The target is an alpha/beta hydrolase fold-3 domain-containing protein from Lactobacillaceae.

Target sequence: MTKTAAEERQAQRDREQPITTDQWAVEQTRTEKFVLTSGDTANLYIHTPNFVPSQGIVIDFHGSGFVHLHNDHDTYFCRRLSAATQYTVLDFDYPLAPEHPFPAALDACDELVKYVQTHYTDYSEAPAQRLILCGHSAGGNLVIGTQMRALARHQPVVTLAILDYPALDLDTDPDDKYYPTGAVIPSEQAKLFNRFYRKNIPLGNPYVSPVLAKPADLVGFPPTLIHTADHDTLADEAEQFGRHLVAAHTPVTMHRYLNSLHGFTVSLTGDYQASFLAMVQAIQAL

Starting binder: MDVDDVIREAGPGATATLKRDDPDSPYVVVATVRKRDDGRADLTIEKRNRDNPDDVAKLSFMPVPSDRLADDVKEFLGDEVTSAVIA

This is the structural model for those sequences.
Amino acid sequence: MTKTAAEERQAQRDREQPITTDQWAVEQTRTEKFVLTSGDTANLYIHTPNFVPSQGIVIDFHGSGFVHLHNDHDTYFCRRLSAATQYTVLDFDYPLAPEHPFPAALDACDELVKYVQTHYTDYSEAPAQRLILCGHSAGGNLVIGTQMRALARHQPVVTLAILDYPALDLDTDPDDKYYPTGAVIPSEQAKLFNRFYRKNIPLGNPYVSPVLAKPADLVGFPPTLIHTADHDTLADEAEQFGRHLVAAHTPVTMHRYLNSLHGFTVSLTGDYQASFLAMVQAIQAL
Amino acid sequence: MDVDDVIREAGPGATATLKRDDPDSPYVVVATVRKRDDGRADLTIEKRNRDNPDDVAKLSFMPVPSDRLADDVKEFLGDEVTSAVIA
Repeated sequence: MTKTAAEERQAQRDREQPITTDQWAVEQTRTEKFVLTSGDTANLYIHTPNFVPSQGIVIDFHGSGFVHLHNDHDTYFCRRLSAATQYTVLDFDYPLAPEHPFPAALDACDELVKYVQTHYTDYSEAPAQRLILCGHSAGGNLVIGTQMRALARHQPVVTLAILDYPALDLDTDPDDKYYPTGAVIPSEQAKLFNRFYRKNIPLGNPYVSPVLAKPADLVGFPPTLIHTADHDTLADEAEQFGRHLVAAHTPVTMHRYLNSLHGFTVSLTGDYQASFLAMVQAIQAL
Repeated sequence: MDVDDVIREAGPGATATLKRDDPDSPYVVVATVRKRDDGRADLTIEKRNRDNPDDVAKLSFMPVPSDRLADDVKEFLGDEVTSAVIA
């Protein structure tokens, strides 16, 4: 028997822990409705530094398996990042499967990236106009998709891509993946996510499964930071993508965090503080 | 110098630094291997363009099983390196 999206989202809500420490007092959050070319809208949560000029823009795509709702932990990560970097963080609640299967989320994320590139001063007055994409799990898939489209269309890439335990292989049967001790995404859940998102898309599409992108098609990909967790079924596919970037001569920093599970930077477990610090340092070094 | 030999010579607790500096390439590639006491190793790879300091790749694989370590190093450095130091 297969769960519905409503049942899976209810299970997600039942597992969510409240944020018990409020460190949000120094950051402002406002909400815009971002209008898609389809006519649909998506929430854009805009987190800005208090009392100092914004140093640039990060666009963040939350983890979800392409199905899970944006939640308070996703907000907290973005507010922490804004506070630590003094960047505006655009926290995008992109369309979810199964209501909006592939390519709806990718199209929406691509529209937002292009909009921000041409309307940068709506969100930051920083003269260098640095634009960073940060994606967690399924959101990392979407980061890569937007940048591969930019390359294929001879359009500008972003300043830095941050891929946090990204989900890059929806083609391999989840039963055939390696499950390290403590892995938190069961095979049946991964099958559900994949079925809702890819629907009828044939195998072999690198916009569904970016691990399939060949190095030749990645020449010019933006400088990239990749973080993986050693107790995550997705670590191998993320690291394989990193190897493709190395073969494409892309500037890349990749680090596997020990004693860490899928989602660790957002759930605040394992080596999340070290991972977060490395992200902040990579942004500050720009 | 043969990568297989360097990896074999580095015992538990040792750190091997292997470097490929091919004059026909703009890239210098360095692997650092720290052998753990449990038979696994921590591997880092640094690939730098000597003509462009912003063109750098830094990868960390922690841990790597002993039976895959040499192959993982050779993926980035090839079978032979220009220098190696074991400490």

All structures and binding outcomes here are predictions drawn from a modelled interface, not measurements.

Problem: The starting binder is the first template. Its Y27 (strand 2) rests against target H249, and its D55 (strand 4) grazes target H249 and P251. How does Y27T/D55A fare?

Solution: It is a large predicted loss, with no reliable pose. Removing the aromatic ring may be responsible, but the substitutions cannot be separated.

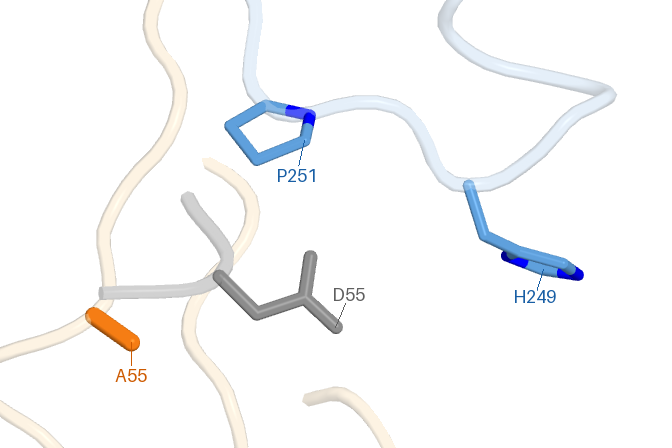
D55A overlaid near target H249 and P251, with the old side chain gray, the new one orange and target residues blue. Throughout, dashed lines are the polar contacts of just the one model drawn; the description keeps to bonds found in a majority of the models.

Problem: Binder K58 (strand 4) forms backbone hydrogen bonds with target V252 and M254, while Y27 meets target H249. What does Y27N/K58W do?

Solution: The mutant ranks far worse and finds no convincing placement. Either the lost tyrosine or the bulky tryptophan could be at fault.

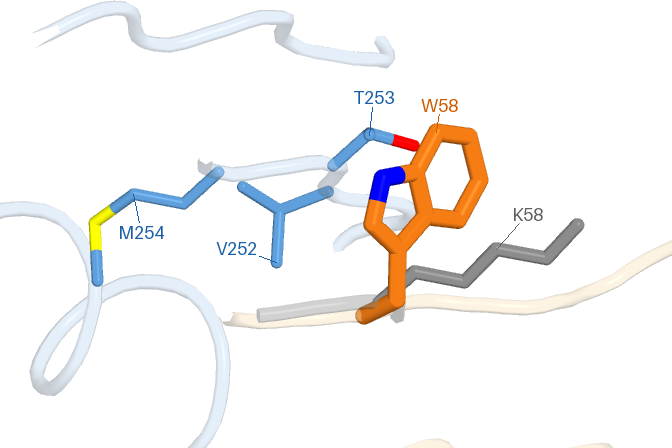
K58W overlaid near target V252, T253 and M254.

Problem: Binder F61 (strand 4) lies against target E239, R243 and M254, and D72 (helix 2) brushes that arginine. What about F61H/D72V?

Solution: It is a large predicted gain and becomes the template. H61 hydrogen-bonds to target E239 and still touches M254, while V72 leans on target R243. The pose shifts: binder R40 gains a salt bridge to target D230 and contact with L258, and binder D55 hydrogen-bonds to target H249. Hydrogen bonds from binder K47, V56 and K58 to target H249, V252 and M254, respectively, disappear. A polar ring plausibly suits the glutamate, though neither substitution can take sole credit.

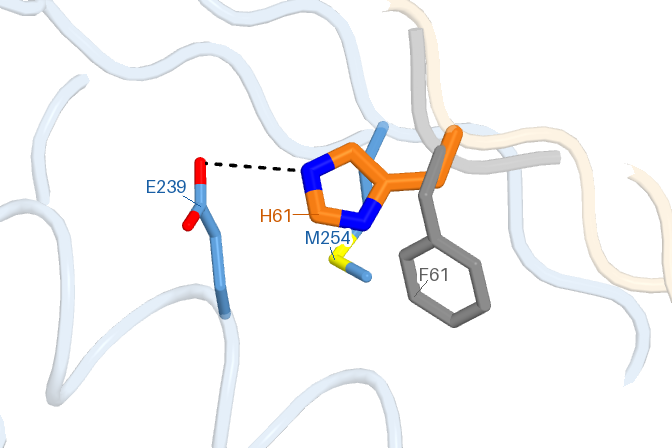
F61H with target E239 and M254.

Problem: Binder H61 now bonds to target E239 and touches M254. What follows from H61R?

Solution: It is predicted to weaken binding sharply, leaving no dependable pose. Arginine could complement the glutamate's charge, but may be too long for this site.

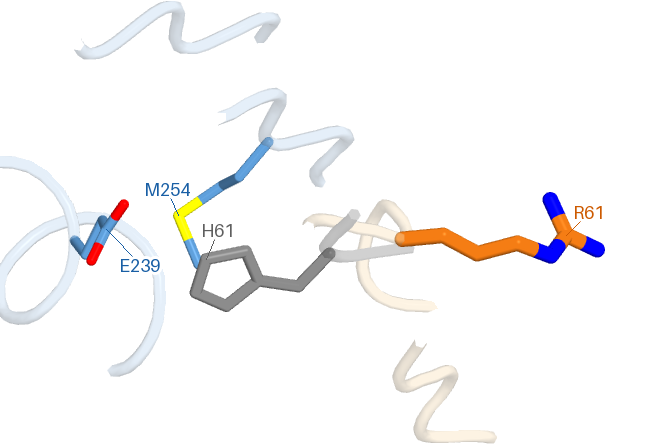
H61R overlaid near target E239 and M254.

Problem: On binder strand 4, L59 nestles against target V246, V252 and M254. Its neighbour S60 pairs backbones with target V252 and M254 and touches T253. How does L59A/S60D rank?

Solution: It ranks far worse, without a credible pose. Alanine probably sacrifices hydrophobic contact, and aspartate tends to disfavor strands; either could matter.

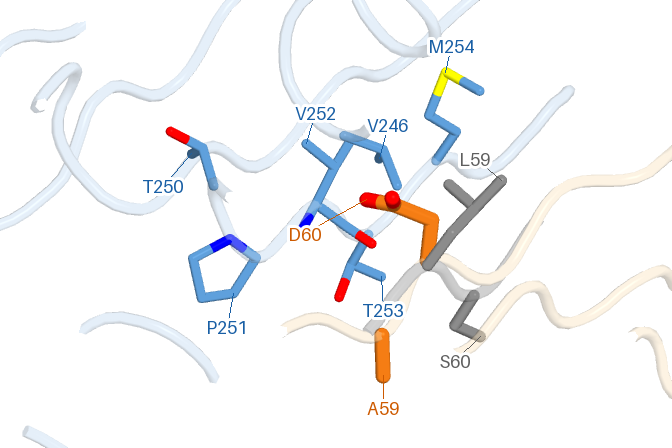
L59A/S60D overlaid near target V246, V252, T253 and M254.

Problem: Binder F76 (helix 2) sits against target R243 and V246. What does F76A do?

Solution: It is predicted to be very damaging. No reliable pose emerges, likely because a methyl group cannot fill the ring's space.

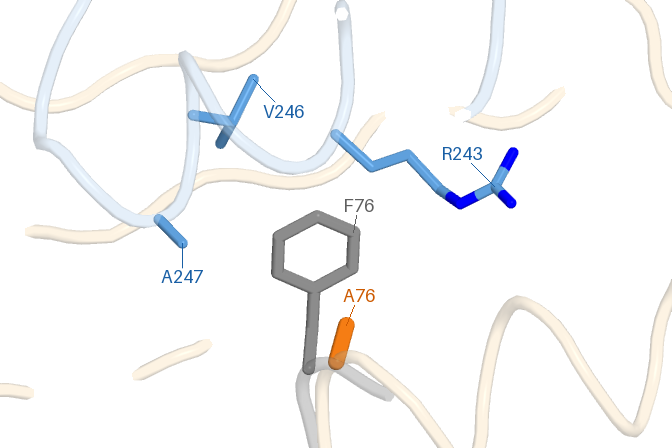
F76A overlaid near target R243, V246 and A247.

Problem: Binder K58 pairs backbones with target V252, and F76 contacts target R243 and V246. How does K58F/F76L fare?

Solution: This mutant is far less likely to bind, by the model, and its placement is uncertain. The pair alone cannot show which substitution costs more.

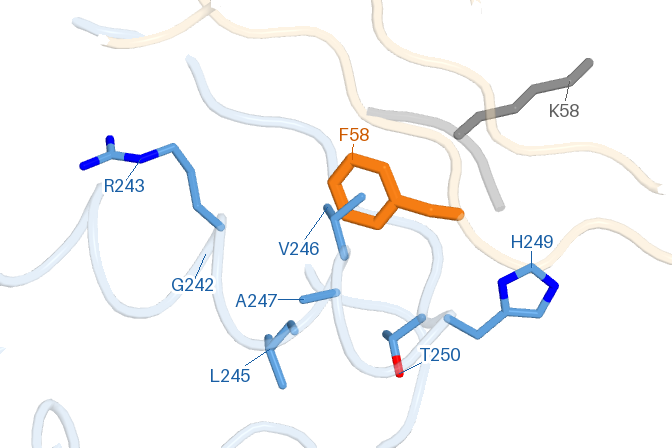
K58F overlaid near target R243, V246 and H249.

Problem: What does F76L alone do, replacing the ring beside target R243 and V246?

Solution: It ranks worse. L76 keeps target R243 but loses V246, while binder K47 gains contact with target H249. Leucine seems a partial replacement for the ring, and the milder loss suggests that K58F adds harm in the double mutant.

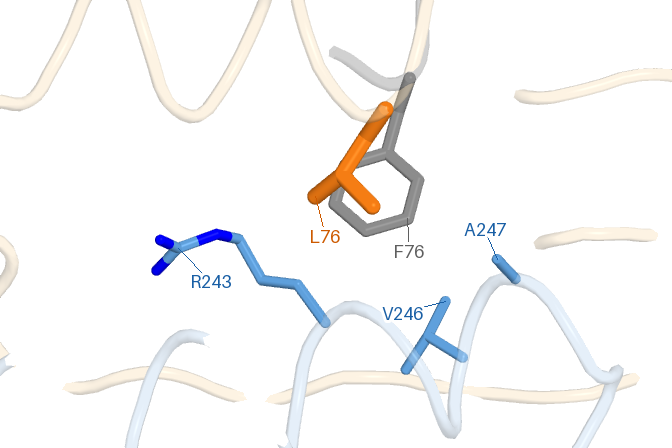
F76L with target R243, V246 and A247.

Problem: Binder V72 leans on target R243. What happens with V72Y?

Solution: The result is a predicted loss. Tyrosine keeps that contact and adds a hydrogen bond to the arginine, so the contacts do not explain the decline.

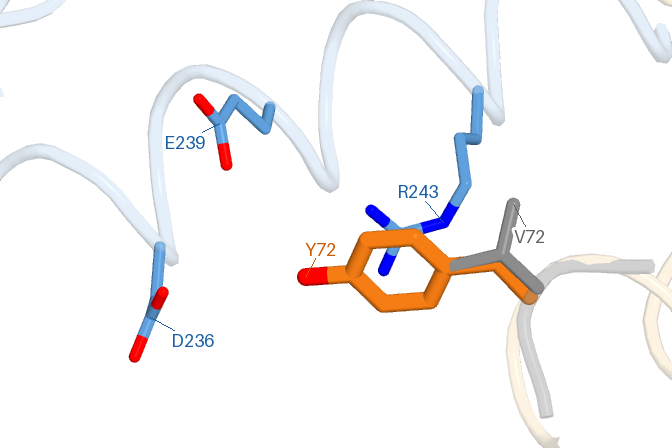
V72Y with target D236, E239 and R243.

Problem: Binder D55 hydrogen-bonds to target H249, and S60 runs alongside target V252, T253 and M254. What about D55Q/S60V?

Solution: It is predicted to weaken binding greatly, with no trustworthy pose. Glutamine may disturb the histidine bond, or valine may crowd the paired strands.

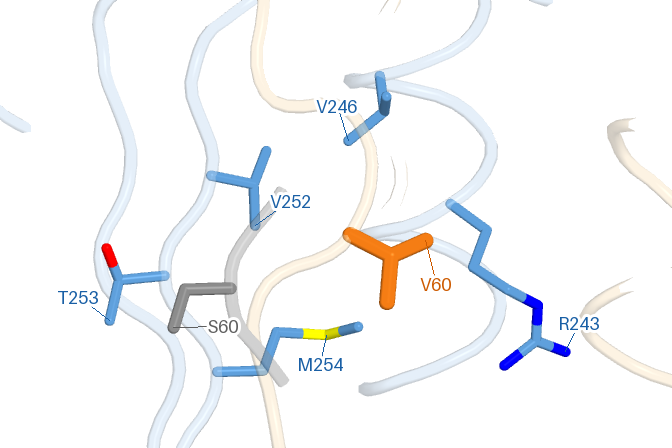
S60V overlaid near target V252, T253 and M254.

Problem: Binder loop residue P63 rests on target R256 and L258, while D55 bonds to target H249. How does D55R/P63L rank?

Solution: It ranks far worse and docks differently. R55 forms a salt bridge with target D230 but presses against the like-charged R256, and L63 only skims target H249. The new bridge apparently cannot make up for the original arrangement.

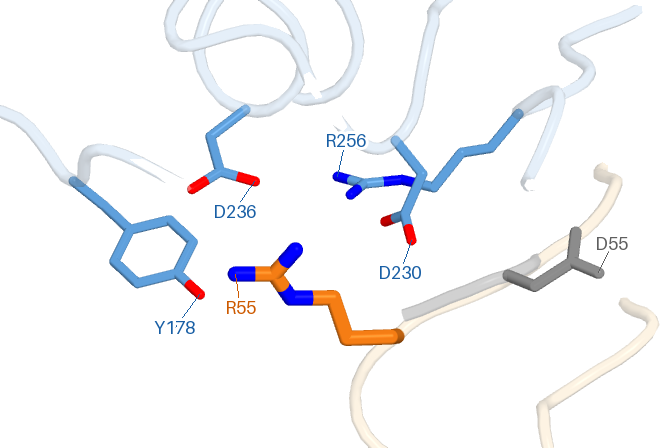
D55R with target Y178, D230, D236 and R256.

Problem: Binder K58 pairs with target V252, and H61 engages target E239 and M254. What does K58L/H61S do?

Solution: A large predicted loss follows, with no settled pose. Serine may be too short to replace histidine, though the lysine substitution could also contribute.

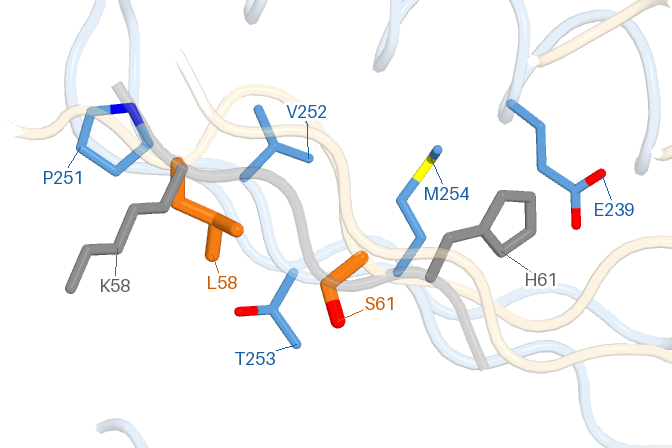
K58L/H61S overlaid near target E239, V252 and M254.

Problem: Binder S60 bonds through its backbone to target V252 and M254 and touches T253. How does S60R fare?

Solution: It is predicted to be highly damaging, and no clear pose forms. Strand pairing here may need a small side chain, consistent with the aspartate and valine mutants.

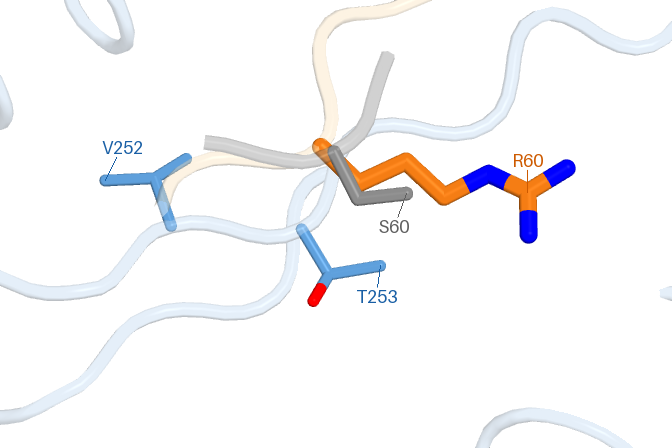
S60R overlaid near target V252 and T253.

Problem: Binder V30 (strand 2) makes no lasting target contact. What does V30T do?

Solution: It is predicted to be advantageous and joins the template. T30 has no lasting contact either, although binder K47 now touches target H249. Any effect is probably indirect, and the contacts leave it unexplained.

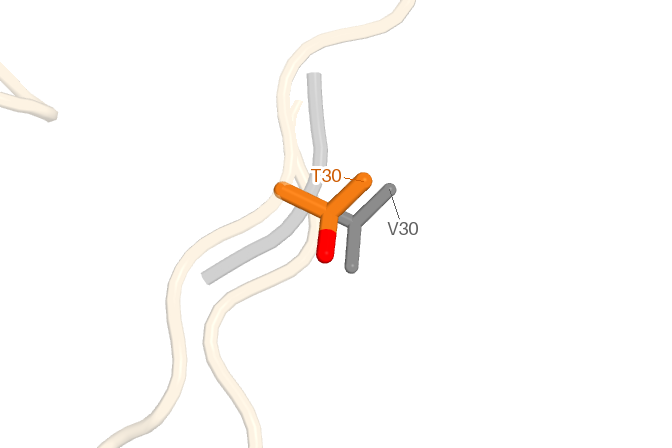
V30T, with no target residue near enough to draw.

Problem: Binder K58 meets target V252 through a backbone hydrogen bond. What follows from K58I?

Solution: The mutant ranks far worse. The pose shifts, and I58 holds no consistent target contact. Every hydrophobic replacement here appears in a losing mutant, suggesting that lysine's charge or flexibility matters in a way its backbone contact does not reveal.

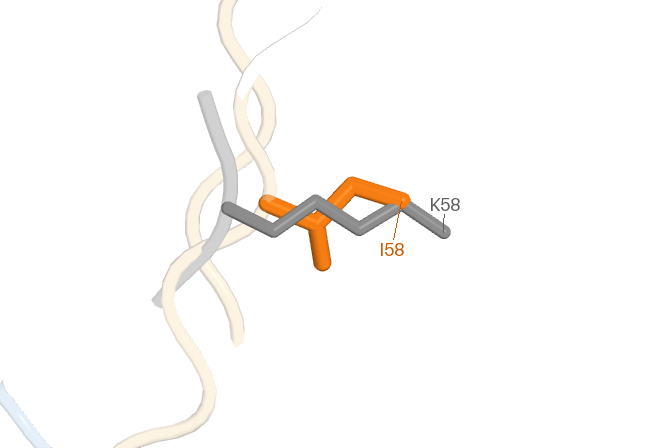
K58I, with no target residue near enough to draw.

Problem: On binder strand 3, R40 forms a salt bridge with target D230 and touches L258, while K47 meets target H249. What about R40L/K47H?

Solution: Binding is predicted to weaken severely, with no reliable pose. Losing the salt bridge is a plausible cause, but K47H may share the blame.

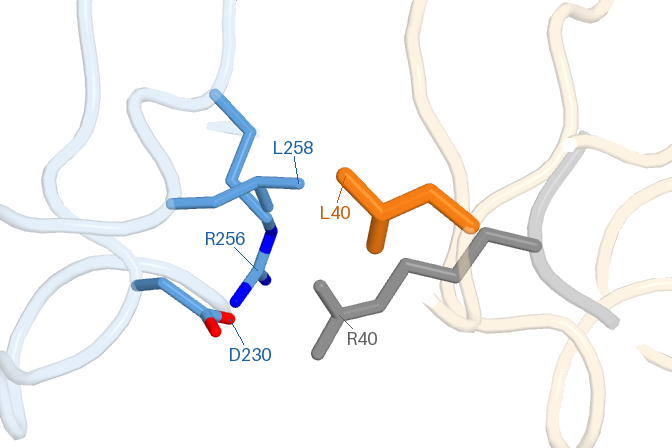
R40L overlaid near target D230, R256 and L258.

Problem: Binder E9 (helix 1) has no persistent target contact, while H61 bonds to target E239 and touches M254. How does E9K/H61L fare?

Solution: It is much less likely to bind, by the model, and lacks a convincing pose. Leucine's side chain cannot hydrogen-bond to the glutamate, which may explain this, although the charge reversal is not tested alone.

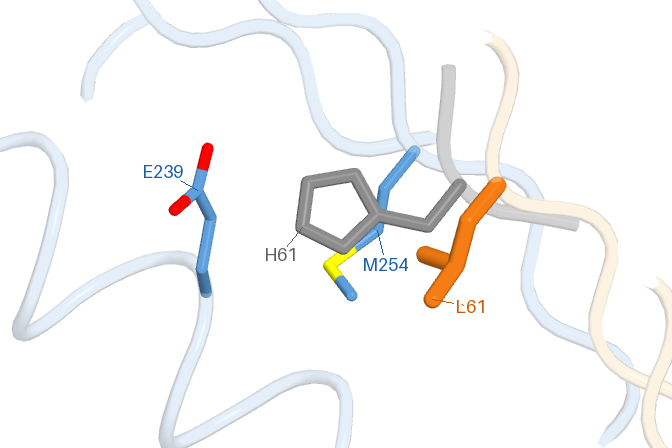
H61L with target E239 and M254.

The best design carries V30T/F61H/D72V, ranks far better than the start and has a confidently predicted interface.

Final binder: MDVDDVIREAGPGATATLKRDDPDSPYVVTATVRKRDDGRADLTIEKRNRDNPDDVAKLSHMPVPSDRLADVVKEFLGDEVTSAVIA

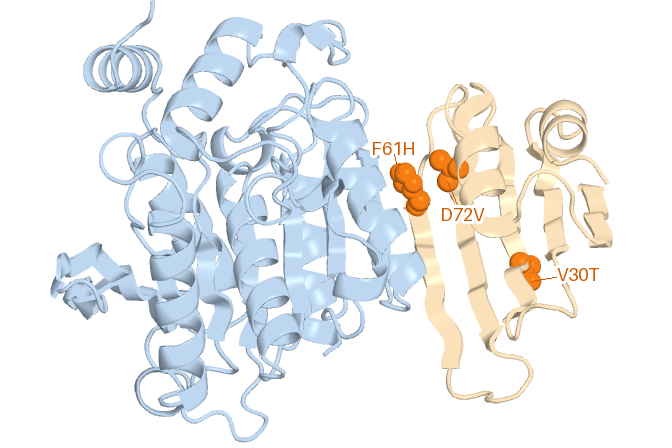
The final complex, with the target pale blue, the binder pale orange and side chains that differ from the start as orange spheres.

The predictions favor a binder whose strand 4 pairs with the target's strand, joining the backbones of binder K58, S60 and M62 to target V252, M254 and R256. Along this binder strand they prefer lysine at 58, hydrophobic leucine at 59, small serine at 60 and histidine at 61, which reaches target E239.

On binder helix 2, they favor compact V72 and aromatic F76 against target R243, with the ring also covering target V246. The modelled interface further includes salt bridges from binder R40, R68 and E75 to target D230, D236 and R243, respectively, and binder Y27, K47 and D55 around target H249, though none of these is tested alone. Away from the interface, threonine is preferred to valine at binder position 30.

The predictions argue against hydrophobic residues at binder position 58, arginine at 60 or 61, tyrosine at 72 and smaller side chains at 76. An extra hydrogen bond or salt bridge does not by itself ensure a predicted gain.